# Designing an antibody Fv against a HIRAN domain-containing protein from Bacillales

Target sequence: MYSNGDRISEDNHFNDHIQHQVPVRIYLEKNHRDIGYVERVTHSFIKVNSTYYNRGLYTFVSRPGY

Starting Fv, with VH and VL each numbered sequentially: VH: EVQLLESGGGLVQPGGSLRLSCAASGFTANSFLSSWVRQAPGKGLEWVSAIHINSGNTYYADSVKGRFTISRDNSKNTLYLQMNSLRAEDTAVYYCAKDNIFTGTLSFWGQGTLVTVSS VL: DIVMTQSPDSLAVSLGERATINCKSSQSLLLSTLNLYAVAWYQQKPGQPPKLLIYWSSKRQSGVPDRFSGSGSGTDFTLTISSLQAEDVAVYYCQQTLEDPLTFGQGTKVEIK

This is the structural model for those sequences.
Amino acid sequence: MYSNGDRISEDNHFNDHIQHQVPVRIYLEKNHRDIGYVERVTHSFIKVNSTYYNRGLYTFVSRPGY
Amino acid sequence: EVQLLESGGGLVQPGGSLRLSCAASGFTANSFLSSWVRQAPGKGLEWVSAIHINSGNTYYADSVKGRFTISRDNSKNTLYLQMNSLRAEDTAVYYCAKDNIFTGTLSFWGQGTLVTVSS
Amino acid sequence: DIVMTQSPDSLAVSLGERATINCKSSQSLLLSTLNLYAVAWYQQKPGQPPKLLIYWSSKRQSGVPDRFSGSGSGTDFTLTISSLQAEDVAVYYCQQTLEDPLTFGQGTKVEIK
């Protein structure tokens, strides 16, 4: 189980968010850019809301109970 | 400077097994993916298998699923490809390749090791 | 899996002339956050591993001569060599980098006419 605000960076953690339908909040630097459910995990991107976010550039934060 | 060196190729009979190794040297902090890409003689590039460096999640092409196993030993900075139940169509040069985390491209390549599967 | 289809399979071009290689993907490769596409181009000379030329459809890798350029949008992408040199004789591959598995086009052999 993930706490609100936990940073997600590992494939296993992203896959857990898919499986358990827990949304993530997405930041570029300190700026909030999106919130939604993880759709796909690739070596380079995390797909959320039909958008591929570069996982090396964006920060993903768990938002359980959203 | 990243350097990749494949080894373990050779001649093997159909149904046989072979284990390929890829030794990495240099700084590789900006890589998420280690891949095996093969090229049959006179043919194009085919992605075979990959392992995500941190999670250990693995991916396989349908043509090798169930026969090949990718793994790595982080203490030795070495990538492996265990190839079982080899077929003639597995004959190829096998390249080890690593991505650049920012671009997602295969930016680092070894020189390749030849696997020949023939009677 | 995303299918990448190159054309032509081979191309003969006179020294100093333009070479154009096309690549088509089975789905959009748009990176809307960058307004670029998840396409890479590689050069492979005989007996050598592939070498990255272009990433994100149009960005030139460091050390690649500026006669190499990439363009395209949606599902249609192009590698252009503006003035072919003798050392450019090679096989060229496109690759999508959007989803796993990473898939390559079948390759285009470029020769001197």

All structures and effects on binding described here were computed, and none was confirmed by experiment.

## Round 1

VH H52L + VH S55T + VL L31N, placed in the starting design, sharply reduced predicted binding. VH His52 and Ser55 had rested against target Asp11, the serine with a hydrogen bond, while VL Leu31 lay on target Phe45. The variant had no reliable pose, so the loss could not be traced to one change.

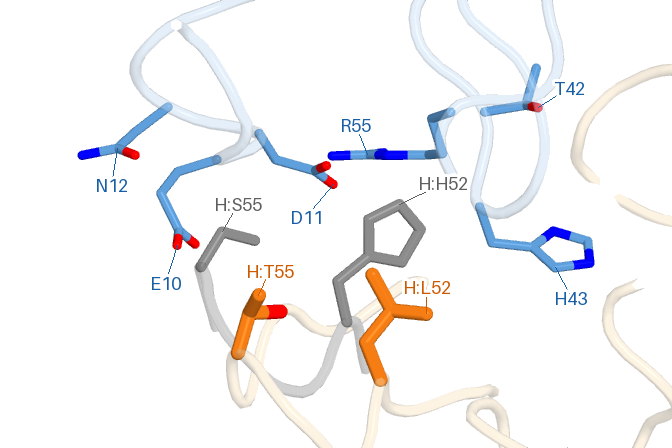
VH H52L + VH S55T near target Asp11, His43 and Arg55, with old side chains gray, new ones orange and target residues blue. Throughout, dashed lines are the polar contacts of just the one model drawn; only those that persist from model to model count as bonds in the text.

## Round 2

With VH F32L + VH F102I + VL L98D, the Fv was predicted to bind far more loosely. VH Phe32 had touched target Arg55, VH Phe102 target Asn54 and Leu57, and VL Leu98 target Phe45 and Tyr52. Putting a carboxylate against those two rings may have been costly, but the model could not place this variant with confidence. The starting design was kept.

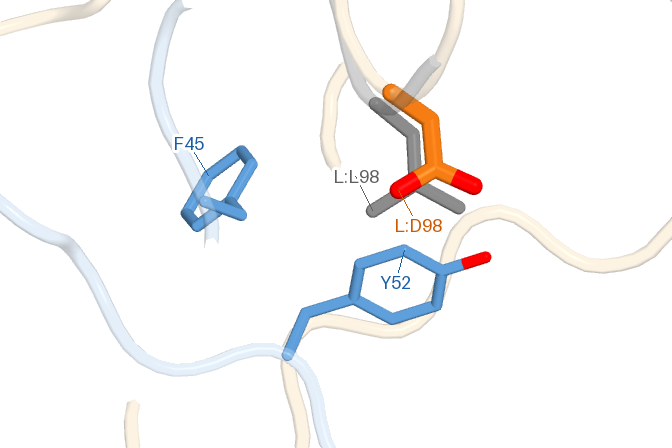
VL L98D beside target Phe45 and Tyr52, with the variant superposed on the earlier pose.

## Round 3

What VL T33D did to predicted binding was strengthen it. In CDR-L1, the threonine had packed against target Tyr53 and Tyr58. Aspartate kept that packing and added a salt bridge to target Arg33 and a hydrogen bond to Tyr58, while VL Ala38 came against target Phe45. The gain plausibly came from giving the nearby arginine and tyrosine hydroxyl a charged partner. This became the working design.

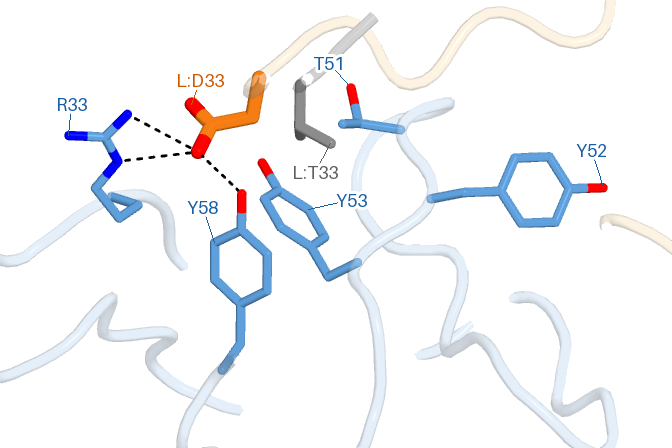
VL T33D among target Arg33, Tyr53 and Tyr58.

## Round 4

Adding VH N57D + VH G104T + VL E99D shifted modelled binding favorably, and all three were carried forward. In CDR-H3, VH Gly104 had only grazed the target, whereas threonine had a side chain to set against target Ser44 and Phe45. The shorter acid at VL 99 kept the salt bridge to target Arg40 and the hydrogen bond to Tyr52, though it no longer packed on that ring.

VH Asn57 had hydrogen-bonded to target Asp11. Aspartate bonded to that residue's backbone, at the price of bringing like charges together. Nearby, VH Ile101 gained a backbone hydrogen bond to target Asn54, and VL Leu98 lost one to target Thr42. No single change could be credited.

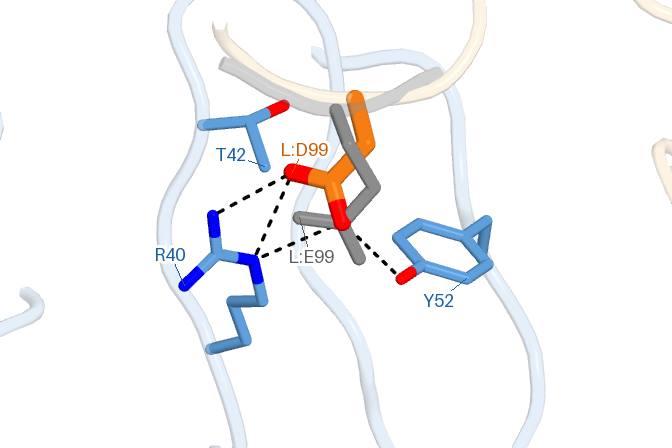
VL E99D with target Arg40, Thr42 and Tyr52.

## Round 5

The Fv carrying VL T97Y was predicted to bind much more weakly and was set aside. This CDR-L3 threonine only brushed target Phe45. A tyrosine ring may have been too bulky there, although no dependable pose emerged to show it.

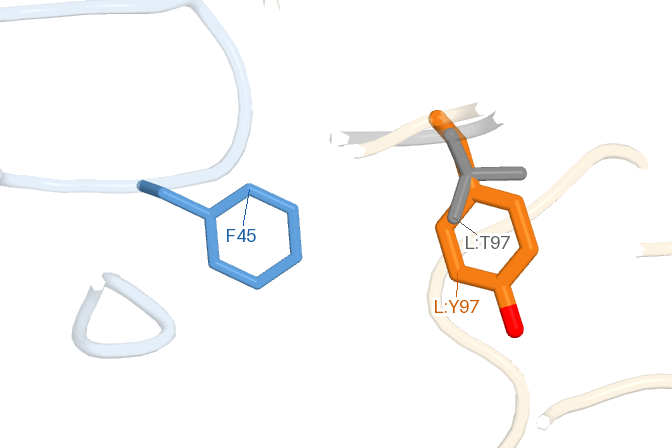
VL T97Y near target Phe45.

## Round 6

The effect of VL L31N alone was a large drop in predicted binding. Asparagine traded the leucine's packing on target Phe45 for a hydrogen bond to the backbone of target Tyr52. That bond apparently did not replace the fit of leucine against the ring, and leucine stayed.

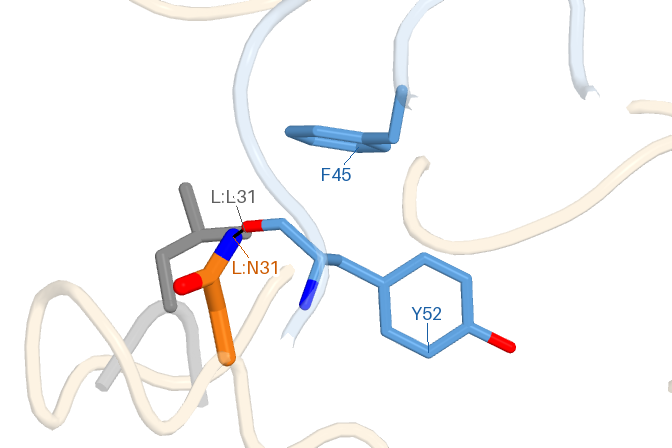
VL L31N beside target Phe45 and Tyr52.

## Round 7

VH F102M + VH T104E + VL D100R moved computed binding strongly in the unfavorable direction and were discarded. VL Asp100 had hydrogen-bonded to target His43 and its backbone, VH Thr104 had lain on target Ser44 and Phe45, and VH Phe102 had engaged target Asn54 and Leu57.

The variant docked differently. VH Met102 met target His32, VH Glu104 formed salt bridges with target Arg25 and Arg63, and VL Arg100 bonded to the backbone of target Gly65 and Tyr66. These new pairings evidently did not make up for the original ones.

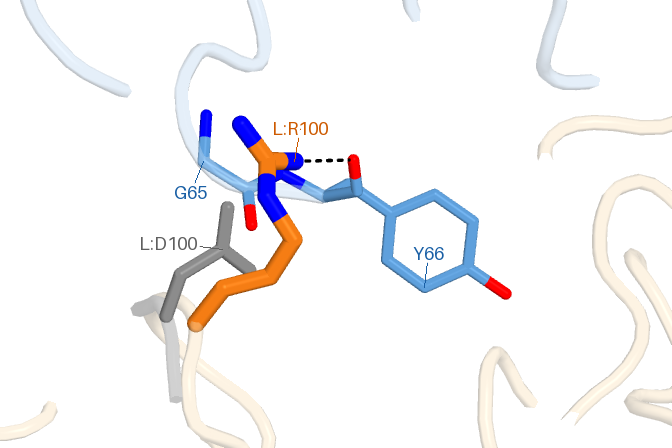
VL D100R near target Gly65 and Tyr66, with the earlier binder superposed on the variant's pose.

## Round 8

With VL L31I, the Fv was expected to bind far less tightly, so leucine again stayed. Isoleucine still packed on target Phe45, and the contacts did not explain the loss. Together with the asparagine result, this suggested that the position needed leucine's particular shape, since an equally hydrophobic side chain branched closer to the backbone would not serve.

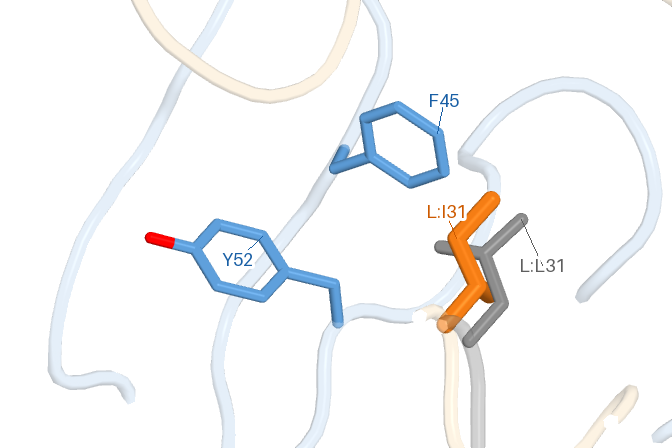
VL L31I beside target Phe45 and Tyr52.

## Round 9

What VH A29F did was improve predicted binding, and it joined the working design. Neither alanine nor phenylalanine at this CDR-H1 position made lasting contact with the target, but VH Phe102 regained packing on target Gly56 that it had lost in round 4. The larger side chain may have acted indirectly by settling the loops, though the contacts could not establish that.

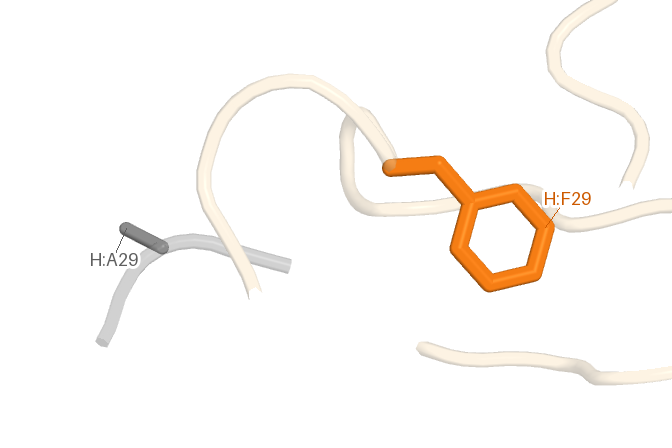
VH A29F, with the earlier binder superposed on the variant's pose and no target residue near enough to draw.

## Round 10

VL T97Y, placed in the updated working design, again greatly weakened predicted binding and was rejected. A threonine that skimmed target Phe45 gave way to a variant with no trustworthy pose. The repeat supported the inference that there was little room for a large ring here.

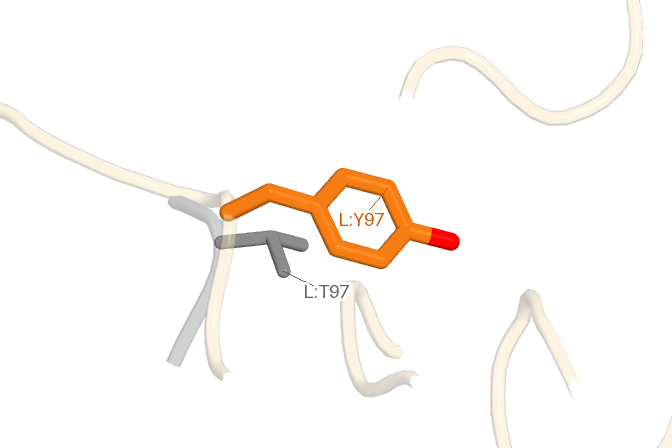
VL T97Y, with no target residue near enough to draw.

## Round 11

The Fv with VH L33Q was predicted to bind about as well as the working design, which was retained. Leucine had packed on target His43, while glutamine only skimmed His43 and Ser44. VH His52 lost its hydrogen bond to the His43 backbone, but new packing appeared between VH Ala50 and target His43, VH His52 and target Arg55, and VH Tyr59 and target Thr42. The neighbors seemed to compensate.

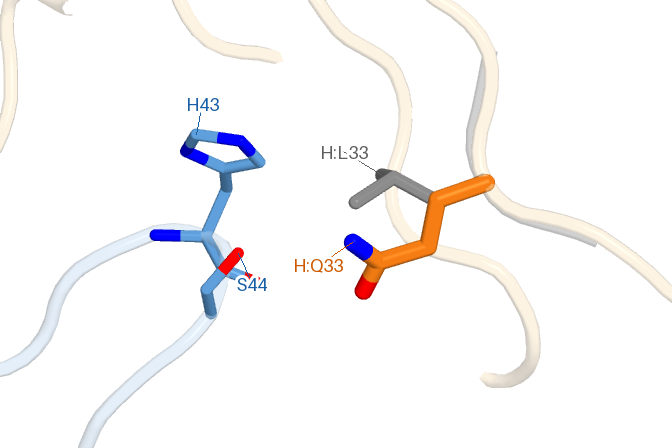
VH L33Q next to target His43 and Ser44.

## Round 12

The effect of VH F32L + VH D99S + VL L31N was a steep fall in modelled binding, and none was kept. VH 32 had no stable target contact with either side chain, and VH 99 lost only a glancing one with target His43. VL Asn31 again exchanged packing on target Phe45 for a bond to the Tyr52 backbone.

Hydrogen bonds from VL Ser32 to target Thr51 and from VH Phe102 to target Asn54 also disappeared, as did VL Leu34's packing on target Tyr58. Given round 6, VL L31N could have accounted for much of the damage.

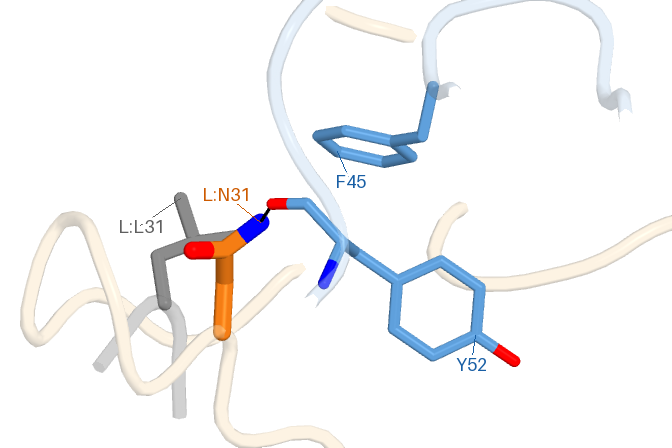
VL L31N with target Phe45 and Tyr52.

## Round 13

VH H52L + VH S55T + VL L31N, now placed in the working design, lowered predicted binding severely and were dropped. By this stage VH His52 packed on target His43 and hydrogen-bonded to its backbone. Leucine, whose side chain cannot make that bond, lay on target Arg55 instead. VH Thr55 kept the serine's contact with target Glu10 and added Ser9, while VL Asn31 hardly reached target Phe45 or Tyr52.

VH Asp57 gained a salt bridge to target Arg55, but CDR-H3 lost contacts with target Ser44, Asn54 and Gly56. With VL L31N present, the cost of the VH changes remained unclear.

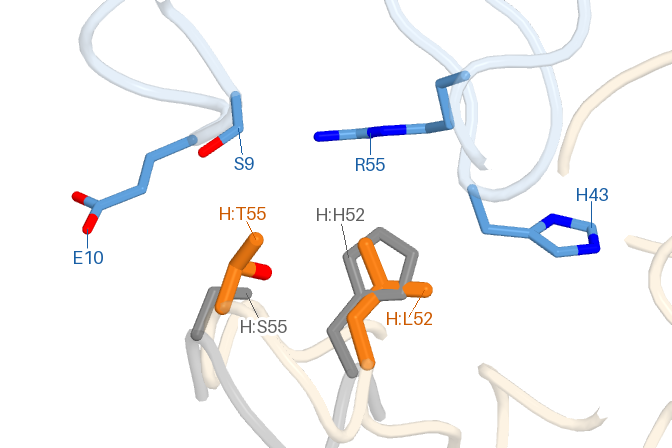
VH H52L + VH S55T near target Ser9, Glu10, His43 and Arg55.

## Round 14

With VH N54K, the Fv was computed to bind much as before, and the change was not adopted. Neither side chain at this CDR-H2 position engaged the target consistently, so the added charge presumably had nothing to act on.

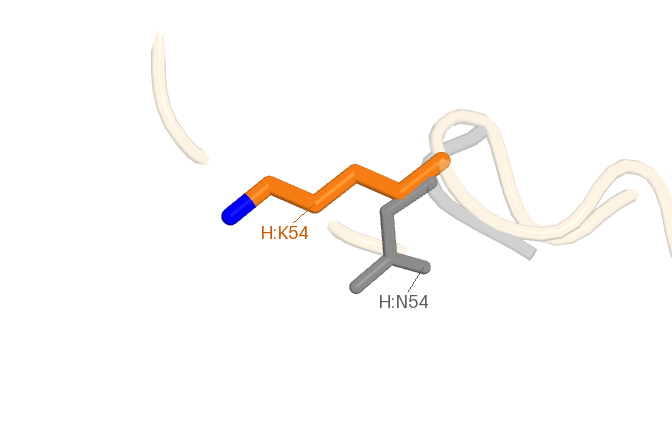
VH N54K, with no target residue near enough to draw.

## Round 15

What VH H52L + VH S55T + VL T97Y did to predicted binding was weaken it greatly, leaving the working design unchanged. The replaced residues had contacted target His43, Glu10 and, faintly, Phe45, respectively, and the variant found no convincing pose. VL T97Y had done the same by itself, so the VH pair again could not be judged separately.

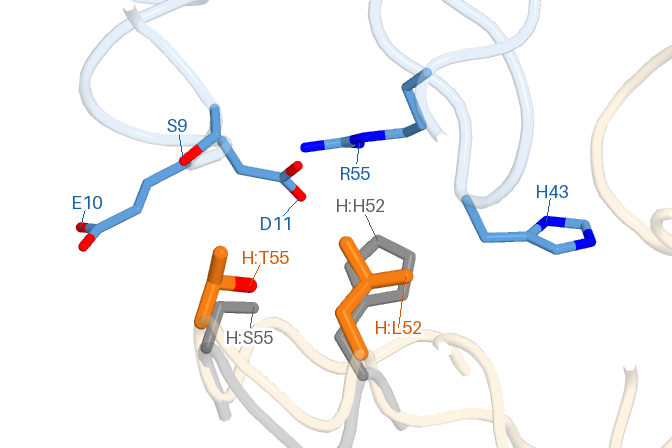
VH H52L + VH S55T near target Glu10, Asp11, His43 and Arg55.

## The final design and what the target wants

The best design was the one from round 9, carrying VH A29F + VH N57D + VH G104T + VL T33D + VL E99D. Its predicted binding was far better than at the start, with moderate confidence in the modelled interface.

Final Fv: VH: EVQLLESGGGLVQPGGSLRLSCAASGFTFNSFLSSWVRQAPGKGLEWVSAIHINSGDTYYADSVKGRFTISRDNSKNTLYLQMNSLRAEDTAVYYCAKDNIFTTTLSFWGQGTLVTVSS VL: DIVMTQSPDSLAVSLGERATINCKSSQSLLLSDLNLYAVAWYQQKPGQPPKLLIYWSSKRQSGVPDRFSGSGSGTDFTLTISSLQAEDVAVYYCQQTLDDPLTFGQGTKVEIK

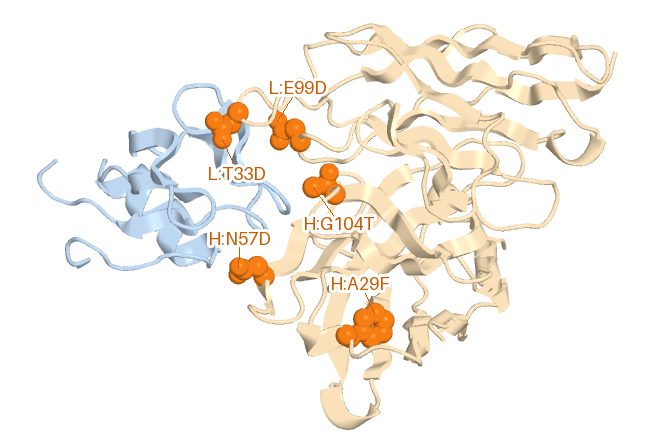
The final complex, with the target pale blue, the Fv pale orange and side chains that differ from the start as orange spheres.

The predictions favored acidic VL residues facing the target's arginines and His43: Asp33 at target Arg33 and Tyr58, Asp99 at target Arg40 and Tyr52, and Asp100 at target His43. Of these, only Asp33 was tested alone. They also favored close packing on the target's aromatic rings, with leucine specifically at VL 31 on Phe45, supported by VH Thr104, and VL Leu98 on Tyr52.

In VH, the favored design set His52 against target His43, Asp57 and Tyr59 against target Asp11, and hydrophobic Ile101 and Phe102 along target Asn54, Gly56 and Leu57. Phenylalanine was preferred to alanine at VH 29 despite making no steady contact, while VH 33 tolerated glutamine and VH 54 lysine.

The predictions argued most clearly against asparagine or isoleucine at VL 31 and tyrosine at VL 97. Aspartate at VL 98, arginine at VL 100, glutamate at VH 104 and replacements of VH His52 or Phe102 also warranted caution, although these fared badly only in combinations.